Side-chain preferences of a minibinder against an aphid DUF659 domain

The binder covers a largely helical surface of a DUF659 domain-containing protein from Aphididae, where two stretches distant in sequence present hydrophobic side chains among charged and polar ones. All structures and outcomes described here are computed predictions, judged at the interface, and none is measured.

Target: MTKAARNLQSFYAKMIHLTCLAHGLHRVAEEIRSQFGNVDDLVANVKQVFRKCPYRIQTFRDEAPGLPLPPSPVITRWGTWLTAASYYCTNFETIKHVVESFYKRDAVAVKKSKQVFKLQQLQTNLIYIKSNFDCLSIAITRLQEQSILLSEGL

Starting binder: MSNEEFAEKFEEILQSLEDLLEEDPEAREFVEEFFDDMADRLKENGPGNGPENLAEFALEVAEEFLERYKEKKKR

The predicted pose of the binder on its target:
């Protein structure tokens, strides 16, 4: 076996190991998400309030200058869900105030988001997730970055 | 435990798992069992019924699993 063939085998072995760890972390992350349905509802519904609506986007910018719009996490990247939960934890009262300023008849997303802000233990659960799982988000991000670097080295 | 202390311990566990995967071609099945066991324990010990700090609980499960793996491989 040539040196080039051995290097390719080592590279693919490392890619398989990183994929194994990433899948394992994703499995744990999905279990955590399933226990926080109210946070999942928050993340899913509030992003829709501002989607394709310049008026509500401008209201957000006026009421919360300098704050980015609520994130739209990618389904296949669980770490983006944790980042969204942290955003809502940090900016809870501001986002709640802006969403509650809209009329529920304006859109289904506004009605649903107002209902979500009434769910029991929503803010408590956001604090819990941020306090306990920031490390998991960091680990997932590092594994994704390592996988990207390895694939670029091919 | 602080968030910084937790992150350091979790990174050490991930490094240990990566080292196992490099040392033992059959370690993949044990690593998969570890994550499945952790997810099952988190499901059984969720916020309403389990330990108040799921992250520390996950570290304890990981440490127990690594010790069991090391004992198994000595034989």
């Amino acid at each position: 076996m040539t040196k080039a063939a051995r290097n390719l085998q080592s590279f693919y072995a490392k890619m398989i190991h990183l994929t194994c760890l990433a899948h394992g972390l994703h499995r744990v992350a999905e279990e955590i998400r399933s226990q926080f349905g109210n946070v999942d509802d928050l993340v899913a519904n509030v992003k829709q309030v501002f989607r394709k609506c310049p008026y509500r986007i401008q209201t957000f910018r006026d009421e919360a200058p300098g704050l980015p719009l609520p994130p739209s996490p990618v389904i296949t990247r669980w770490g983006t869900w944790l980042t969204a939960a942290s955003y809502y934890c940090t900016n809870f009262e501001t986002i709640k105030h802006v969403v509650e300023s809209f009329y529920k008849r304006d859109a289904v997303a506004v009605k649903k988001s107002k209902q979500v802000f009434k769910l029991q233990q929503l803010q408590t659960n956001l604090i819990y997730i941020k306090s306990n799982f920031d490390c998991l988000s960091i680990a997932i991000t590092r594994l994704q970055e390592q996988s990207i670097l390895l694939s670029e080295g091919l | 435990m602080s968030n910084e202390e937790f992150a350091e311990k979790f990174e050490e566990i991930l490094q240990s798992l990566e080292d196992l995967l490099e040392e033992d071609p059959e370690a993949r099945e044990f690593v998969e069992e570890f994550f499945d066991d952790m997810a099952d324990r988190l499901k059984e010990n969720g916020p309403g019924n389990g330990p108040e700090n799921l992250a520390e609980f996950a570290l304890e499960v990981a440490e127990e699993f690594l010790e069991r793996y090391k004992e198994k491989k000595k034989r």

The binder has 75 residues and three helices. Each variant is made from, and compared with, the best design so far, called the template.

Once L21Y, R28H and E52S are introduced, the binder is predicted to bind more weakly. In the template, Leu21 of helix 1 rests on target His17 and Leu21 and forms a backbone hydrogen bond with His17. Binder Arg28 only grazes target Ile16 and Cys20, as binder Glu52 does target Tyr128. The variant cannot be placed reliably. Tyrosine may be too bulky for position 21, but the mutations are not separated.

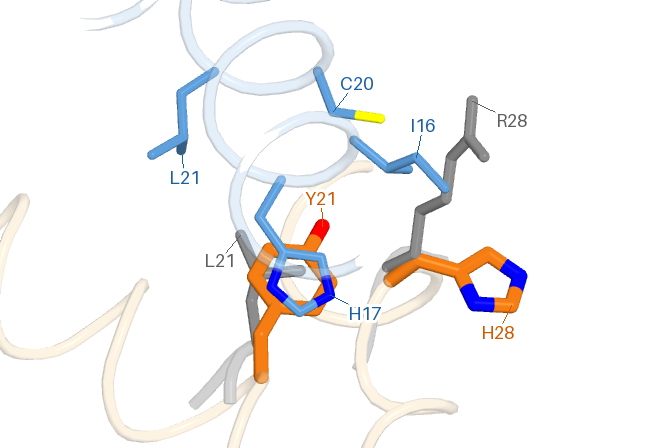
L21Y and R28H near target Ile16, His17, Cys20 and Leu21, with old side chains in gray, new ones in orange and target residues in blue. Only one of the repeated predictions is pictured each time, with dashes for its possible hydrogen bonds; the discussion ignores those that don't recur across predictions.

For L42T, predicted binding deteriorates relative to the template. Binder Leu42, in helix 2, has a backbone hydrogen bond with target Gln35, and the variant has no dependable binding mode. That bond alone does not explain the loss, although a short, β-branched threonine may support the helix less well than leucine.

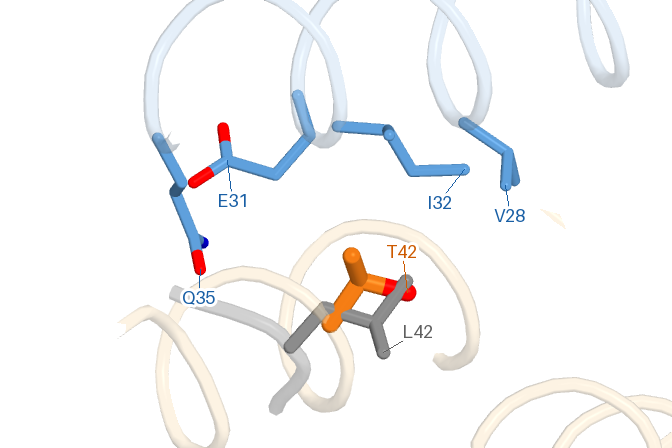
L42T beside target Val28, Glu31, Ile32 and Gln35.

The modelled interaction between the target and the N53Q/A55M variant is essentially unaffected. Binder Asn53, in a loop, brushes target Asn132, and Ala55 in helix 3 packs against it. Neither replacement holds a steady contact, and binder Leu14 loses target Leu25. The small contacts with Asn132 appear dispensable, and the template stays.

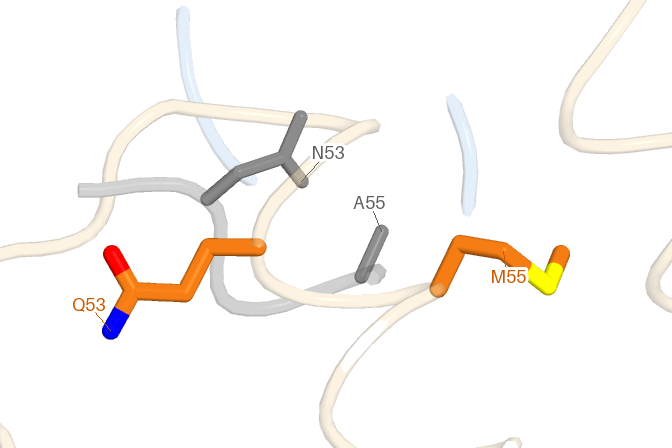
N53Q and A55M, with the old binder superimposed on the new pose and no target residue close enough to draw.

Mutant E18Q preserves predicted binding. Glutamine in helix 1 lies against target Leu21 as glutamate did, suggesting that this contact needs no charge. Binder Arg28 gains target Cys20, while binder Ala39 and Asp40 lose their packing and salt bridge with target Arg27, and binder Ala55 leaves target Asn132. The mutation is not retained.

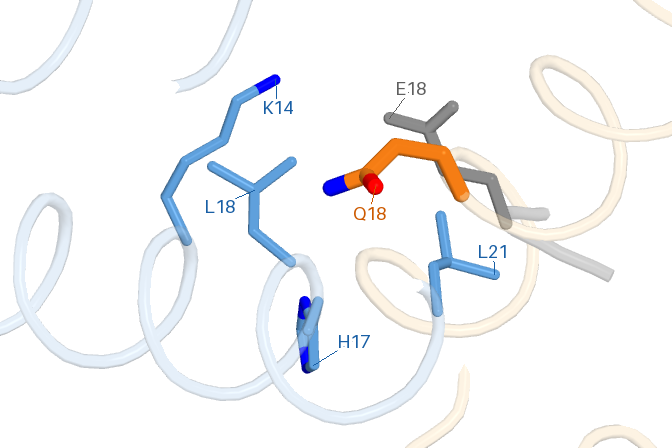
E18Q with target Lys14, His17, Leu18 and Leu21.

With L14E, the binder becomes a weaker binder in the prediction. Leu14 of binder helix 1 packs against target Leu25, whereas the glutamate variant finds no convincing pose. The likely cost is that of burying a carboxylate, which needs water or polar partners, against a hydrocarbon side chain.

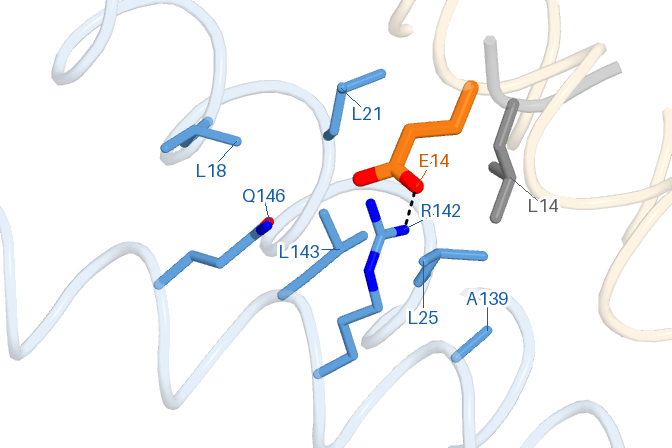
L14E amid target Leu18, Leu21, Leu25, Ala139, Arg142, Leu143 and Gln146.

For A7V, F10K and F35Y together, computed binding declines. In the template, Ala7 touches target Cys135, Phe10 lies on target Leu25, Cys135, Leu136 and Ala139, and Phe35 of helix 2 covers target Leu21, Gly24 and Leu25. No reliable complex emerges. Both a lysine charge and a tyrosine hydroxyl would enter nonpolar surroundings, so either could be responsible, and valine is not cleared.

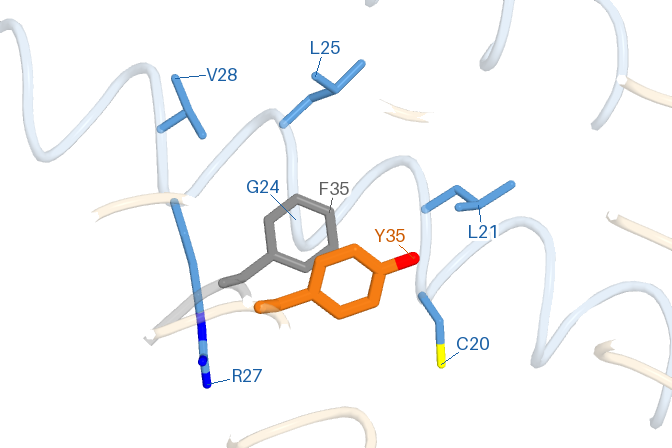
F35Y facing target Cys20, Leu21, Gly24, Leu25, Arg27 and Val28.

The predicted interaction between the target and the P51Y variant benefits. Proline in the binder loop scarcely reaches target Tyr128, while tyrosine packs against both Tyr128 and Asn132. Binder Leu54 and Ala55 give up their respective contacts with those residues, but the broad aromatic ring apparently more than compensates. P51Y enters the template.

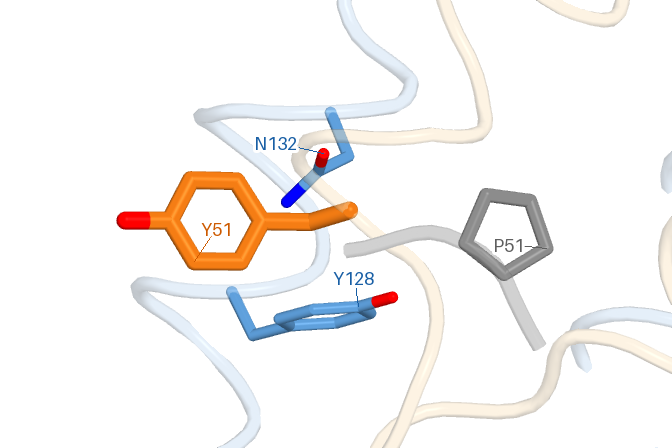
P51Y with target Tyr128 and Asn132, the old binder superimposed on the new pose.

Mutant F10M/R28A has greatly diminished predicted binding and no trustworthy pose. Binder Phe10 had rested on target Leu25, Cys135 and Leu136, while binder Arg28 only skimmed target Ile16 and Cys20. The more extensive contact makes Phe10 the likelier source of the loss, since flexible methionine may not fill the space of a flat ring, but this is not isolated.

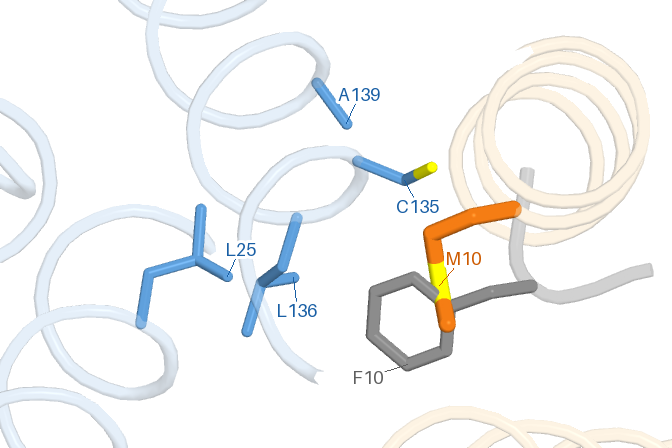
F10M opposite target Leu25, Cys135, Leu136 and Ala139.

Once E18R and R28E are introduced, the binder is predicted to be neither tighter nor weaker. Binder position 18 exchanges packing on target Leu21 for a hydrogen bond to target Gln146, and binder Glu28 remains in marginal contact with target Cys20. Binder Ala7 gains target Cys135, while Ala39 and Asp40 lose target Arg27. Tolerance of this paired charge reversal suggests that neither original charge is essential. The template is kept.

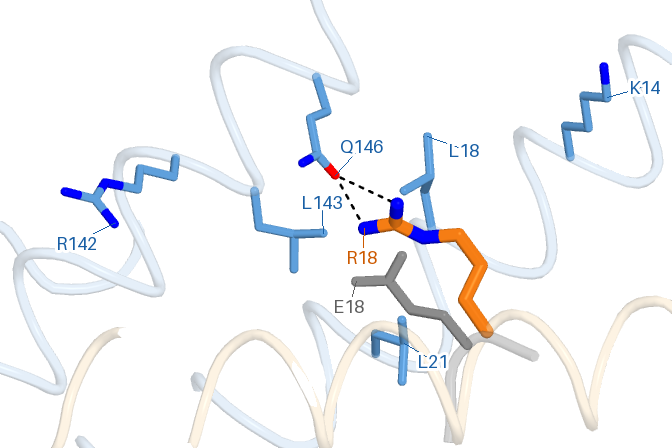
E18R among target Lys14, Leu18, Leu21, Arg142, Leu143 and Gln146.

For K43M with Y51R, modelled binding falls below that of the template, and the position of the binder becomes uncertain. Binder Lys43, in helix 2, had lain against target Glu31, and binder Tyr51 against target Tyr128 and Asn132. The variant removes both a positive charge beside an acid and the recently added ring, and either could matter.

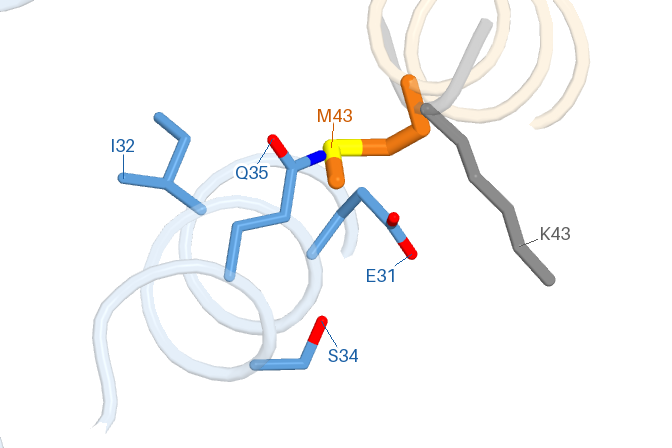
K43M near target Glu31, Ile32, Ser34 and Gln35, the variant superimposed on the earlier pose.

The interaction between the target and the A39I/P47V variant is predicted to strengthen. In helix 2, Ala39 met only target Arg27, whereas isoleucine extends to Val28 and Glu31 as well. In the loop, valine keeps the proline's contacts with target Gln35, Phe36 and Tyr128, adds Ile32 and Phe133, and forms a backbone hydrogen bond with Gln35. Binder Ala7 gains packing on target Cys135, and binder Glu11 on target Ala139 and Arg142, although the salt bridge from binder Asp40 to target Arg27 disappears. Fuller hydrophobic coverage plausibly explains the gain, and both mutations are carried forward, their shares unresolved.

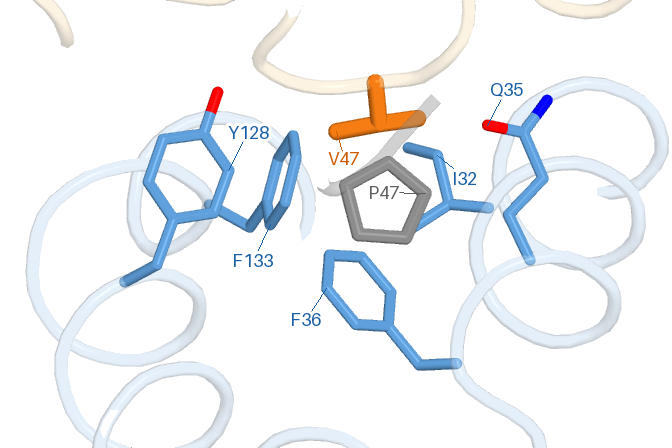
P47V with target Ile32, Gln35, Phe36, Tyr128 and Phe133, the old binder superimposed on the new pose.

Mutant E11G/K43R/E52H shows reduced predicted binding. Glycine abandons the packing of binder Glu11 on target Ala139 and Arg142 and its salt bridge with Arg142. Binder Arg43 adds a salt bridge to its contact with target Glu31, and position 52 stays peripheral, near target Asn132. Binder Val47 gains a backbone hydrogen bond with target Tyr128, while Phe10 loses target Cys135. E11G is the probable liability, since glycine also tends to destabilize a helix.

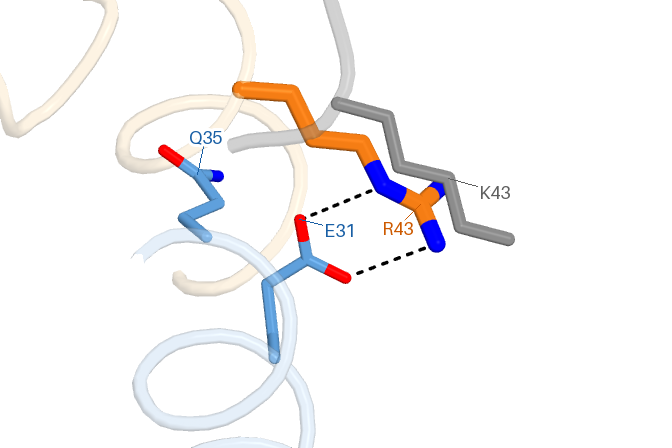
K43R beside target Glu31 and Gln35.

Once L42Y and K43H are introduced, the binder is expected to become much weaker. Binder Leu42 and Lys43 both pack on target Glu31 in the template, and Leu42 retains its backbone hydrogen bond with target Gln35. The variant has no credible placement. Neighboring rings may crowd this end of helix 2, and histidine would largely lack the charge of lysine.

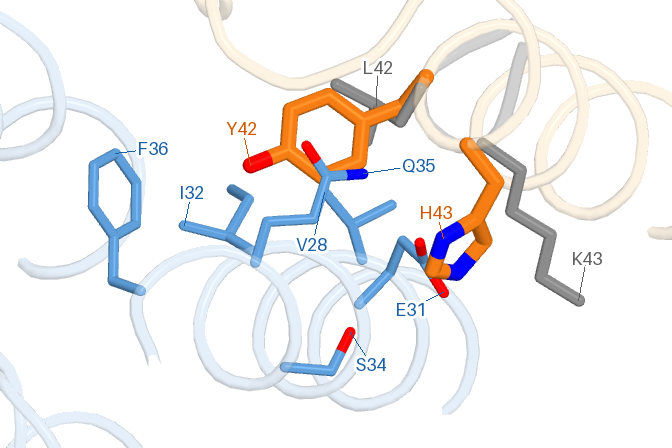
L42Y and K43H near target Val28, Glu31, Ile32, Ser34, Gln35 and Phe36, the variant superimposed on the earlier pose.

For E18R, D36E and L54N, predicted binding deteriorates sharply. Binder Arg18 keeps target Leu21 but trades salt bridges with target Lys14 and Arg142 for a hydrogen bond to Gln146. Binder Glu36 maintains the aspartate's salt bridge with target Arg27. Binder Leu54 had packed on target Phe133 and Cys135; asparagine keeps Phe133, loses Cys135 and hydrogen-bonds with Tyr128 and Asn132. Binder Ala7 gains target Ile138, and Glu11 loses target Ala139. Because E18R was tolerated earlier, albeit in another background, suspicion falls mainly on the polar amide replacing leucine.

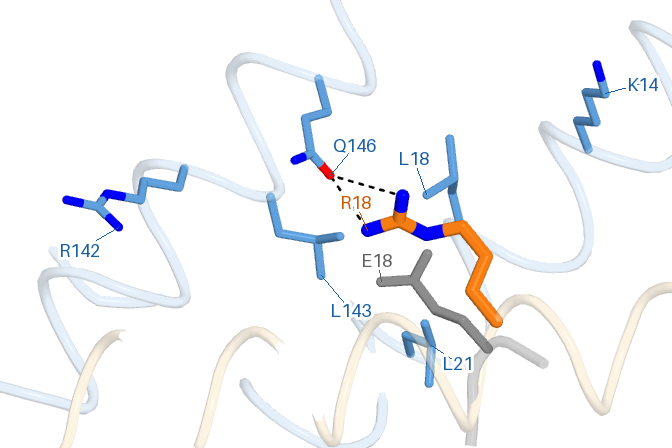
E18R and the surrounding target Lys14, Leu18, Leu21, Arg142, Leu143 and Gln146.

The computed interaction between the target and the F10I/K43S variant suffers severely. Binder Ile10 retains target Cys135, Leu136 and Ala139 but no longer reaches Leu25, and Ser43 replaces packing on target Glu31 with a hydrogen bond. Binder Ala7 gains target Ile138 and Leu54 a backbone hydrogen bond with target Asn132, while Glu18 loses target Leu21. The phenylalanine ring may be needed to span both stretches of the site, though the loss of lysine could also contribute.

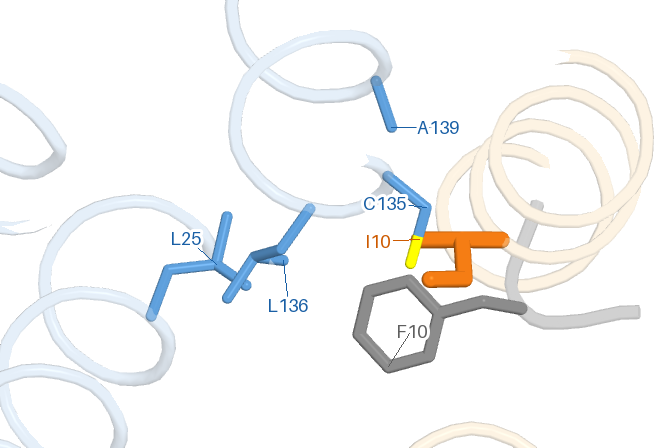
F10I opposite target Leu25, Cys135, Leu136 and Ala139.

Mutant N3Q/A7N/L21M has enhanced predicted binding. In helix 1, position 3 shifts from target Ser131 to Asp134. Where Ala7 simply touched target Cys135, asparagine hydrogen-bonds to Asp134 and the Cys135 backbone and packs on Cys135 and Ile138. Binder Met21 keeps the leucine's contacts with target His17 and Leu21 and adds Cys20. Elsewhere, binder Arg28 gains target Ile16, and Asn53 and Leu54 hydrogen-bond to the backbones of target Ser131 and Asn132, respectively, while Val47 loses packing on target Gln35. An amide with polar partners and a longer, adaptable hydrophobe both seem well suited, but neither can be credited alone. All three mutations join the template.

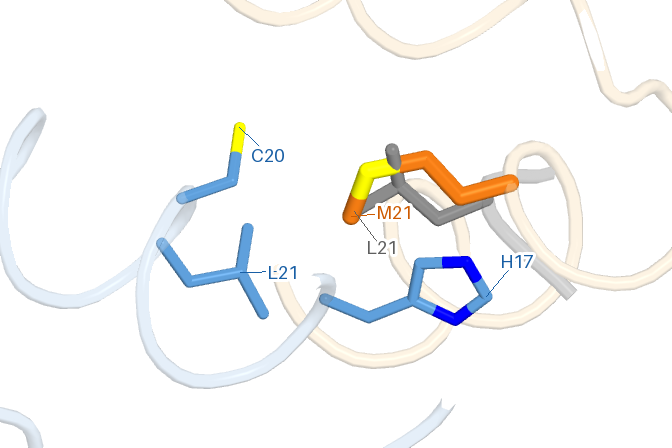
L21M with target His17, Cys20 and Leu21.

With D36S and G48F in place, the binder is predicted to be weaker. Binder Ser36 converts the salt bridge with target Arg27 into a hydrogen bond, and Phe48 packs on target Tyr128, which the loop glycine hardly met. Binder Gln3 moves from target Asp134 to the Ser131 backbone, and Val47 regains target Gln35, but the hydrogen bonds of binder Asn53 and Leu54 to the target backbone are lost. Replacing the flexible glycine may distort the loop.

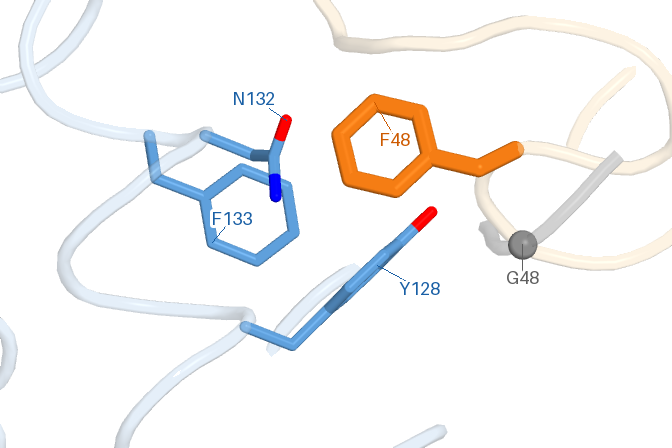
G48F near target Tyr128, Asn132 and Phe133.

For E22D with D36S, modelled binding persists about unchanged, and the template stands. Binder Asp22, in helix 1, hydrogen-bonds to target His17, which glutamate only approached, and Ser36 again hydrogen-bonds to target Arg27 in place of the salt bridge. This points to G48F as the cause of the preceding loss, unless E22D offsets a cost of D36S.

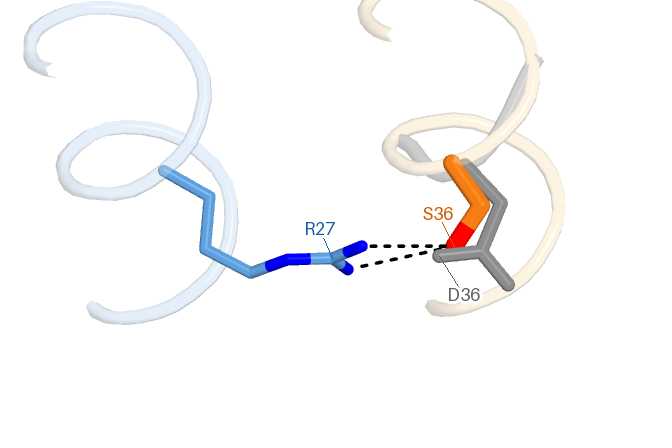
D36S beside target Arg27.

The best design overall carries N3Q, A7N, L21M, A39I, P47V and P51Y. It is predicted to bind far better than the starting design, with a confidently modelled interface.

Final binder: MSQEEFNEKFEEILQSLEDLMEEDPEAREFVEEFFDDMIDRLKENGVGNGYENLAEFALEVAEEFLERYKEKKKR

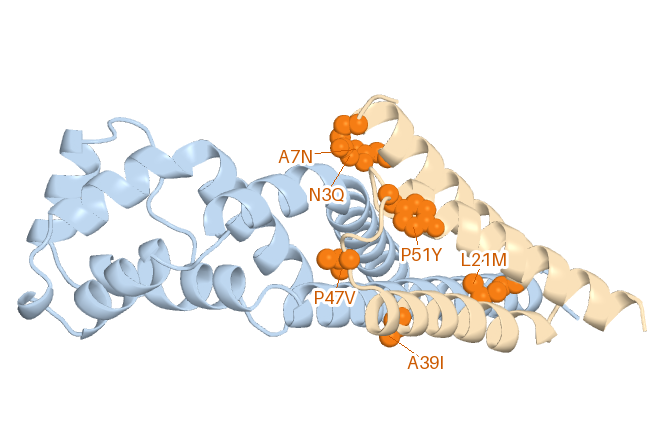
The final complex, with the target in pale blue, the binder in pale orange and side chains that differ from the start as orange spheres.

Against this target, the predictions favor a broad hydrophobic center. Binder Phe10, Leu14 and Phe35 converge on target Leu25, and Phe10 continues across Cys135, Leu136 and Ala139. Every variant replacing Phe10 fares worse, although each carries other mutations. Binder Leu17, Met21 and Val31 cover the patch around target Cys20 and Leu21. Medium-sized aliphatic side chains suit binder positions 39, 42, 47 and 54, which lie over target Val28, Glu31, Ile32, Phe36 and Phe133. Tyrosine at binder position 51 helps when introduced, though it is not among the final model's steady contacts.

At the margins, the predictions favor an amide at binder position 7 for target Asp134 and the Cys135 backbone, glutamate at 11 for target Arg142 and, less certainly, lysine at 43 beside target Glu31. Binder positions 18, 22, 28, 36, 53 and 55 appear more permissive, and salt bridges to target Arg27 seem expendable. The predictions disfavor a negative charge at binder position 14 and threonine at 42 and, on evidence from combined mutations, a smaller or charged residue at 10, glycine at 11, tyrosine at 21 or 42, a bulky ring at 48 and a polar residue at 54.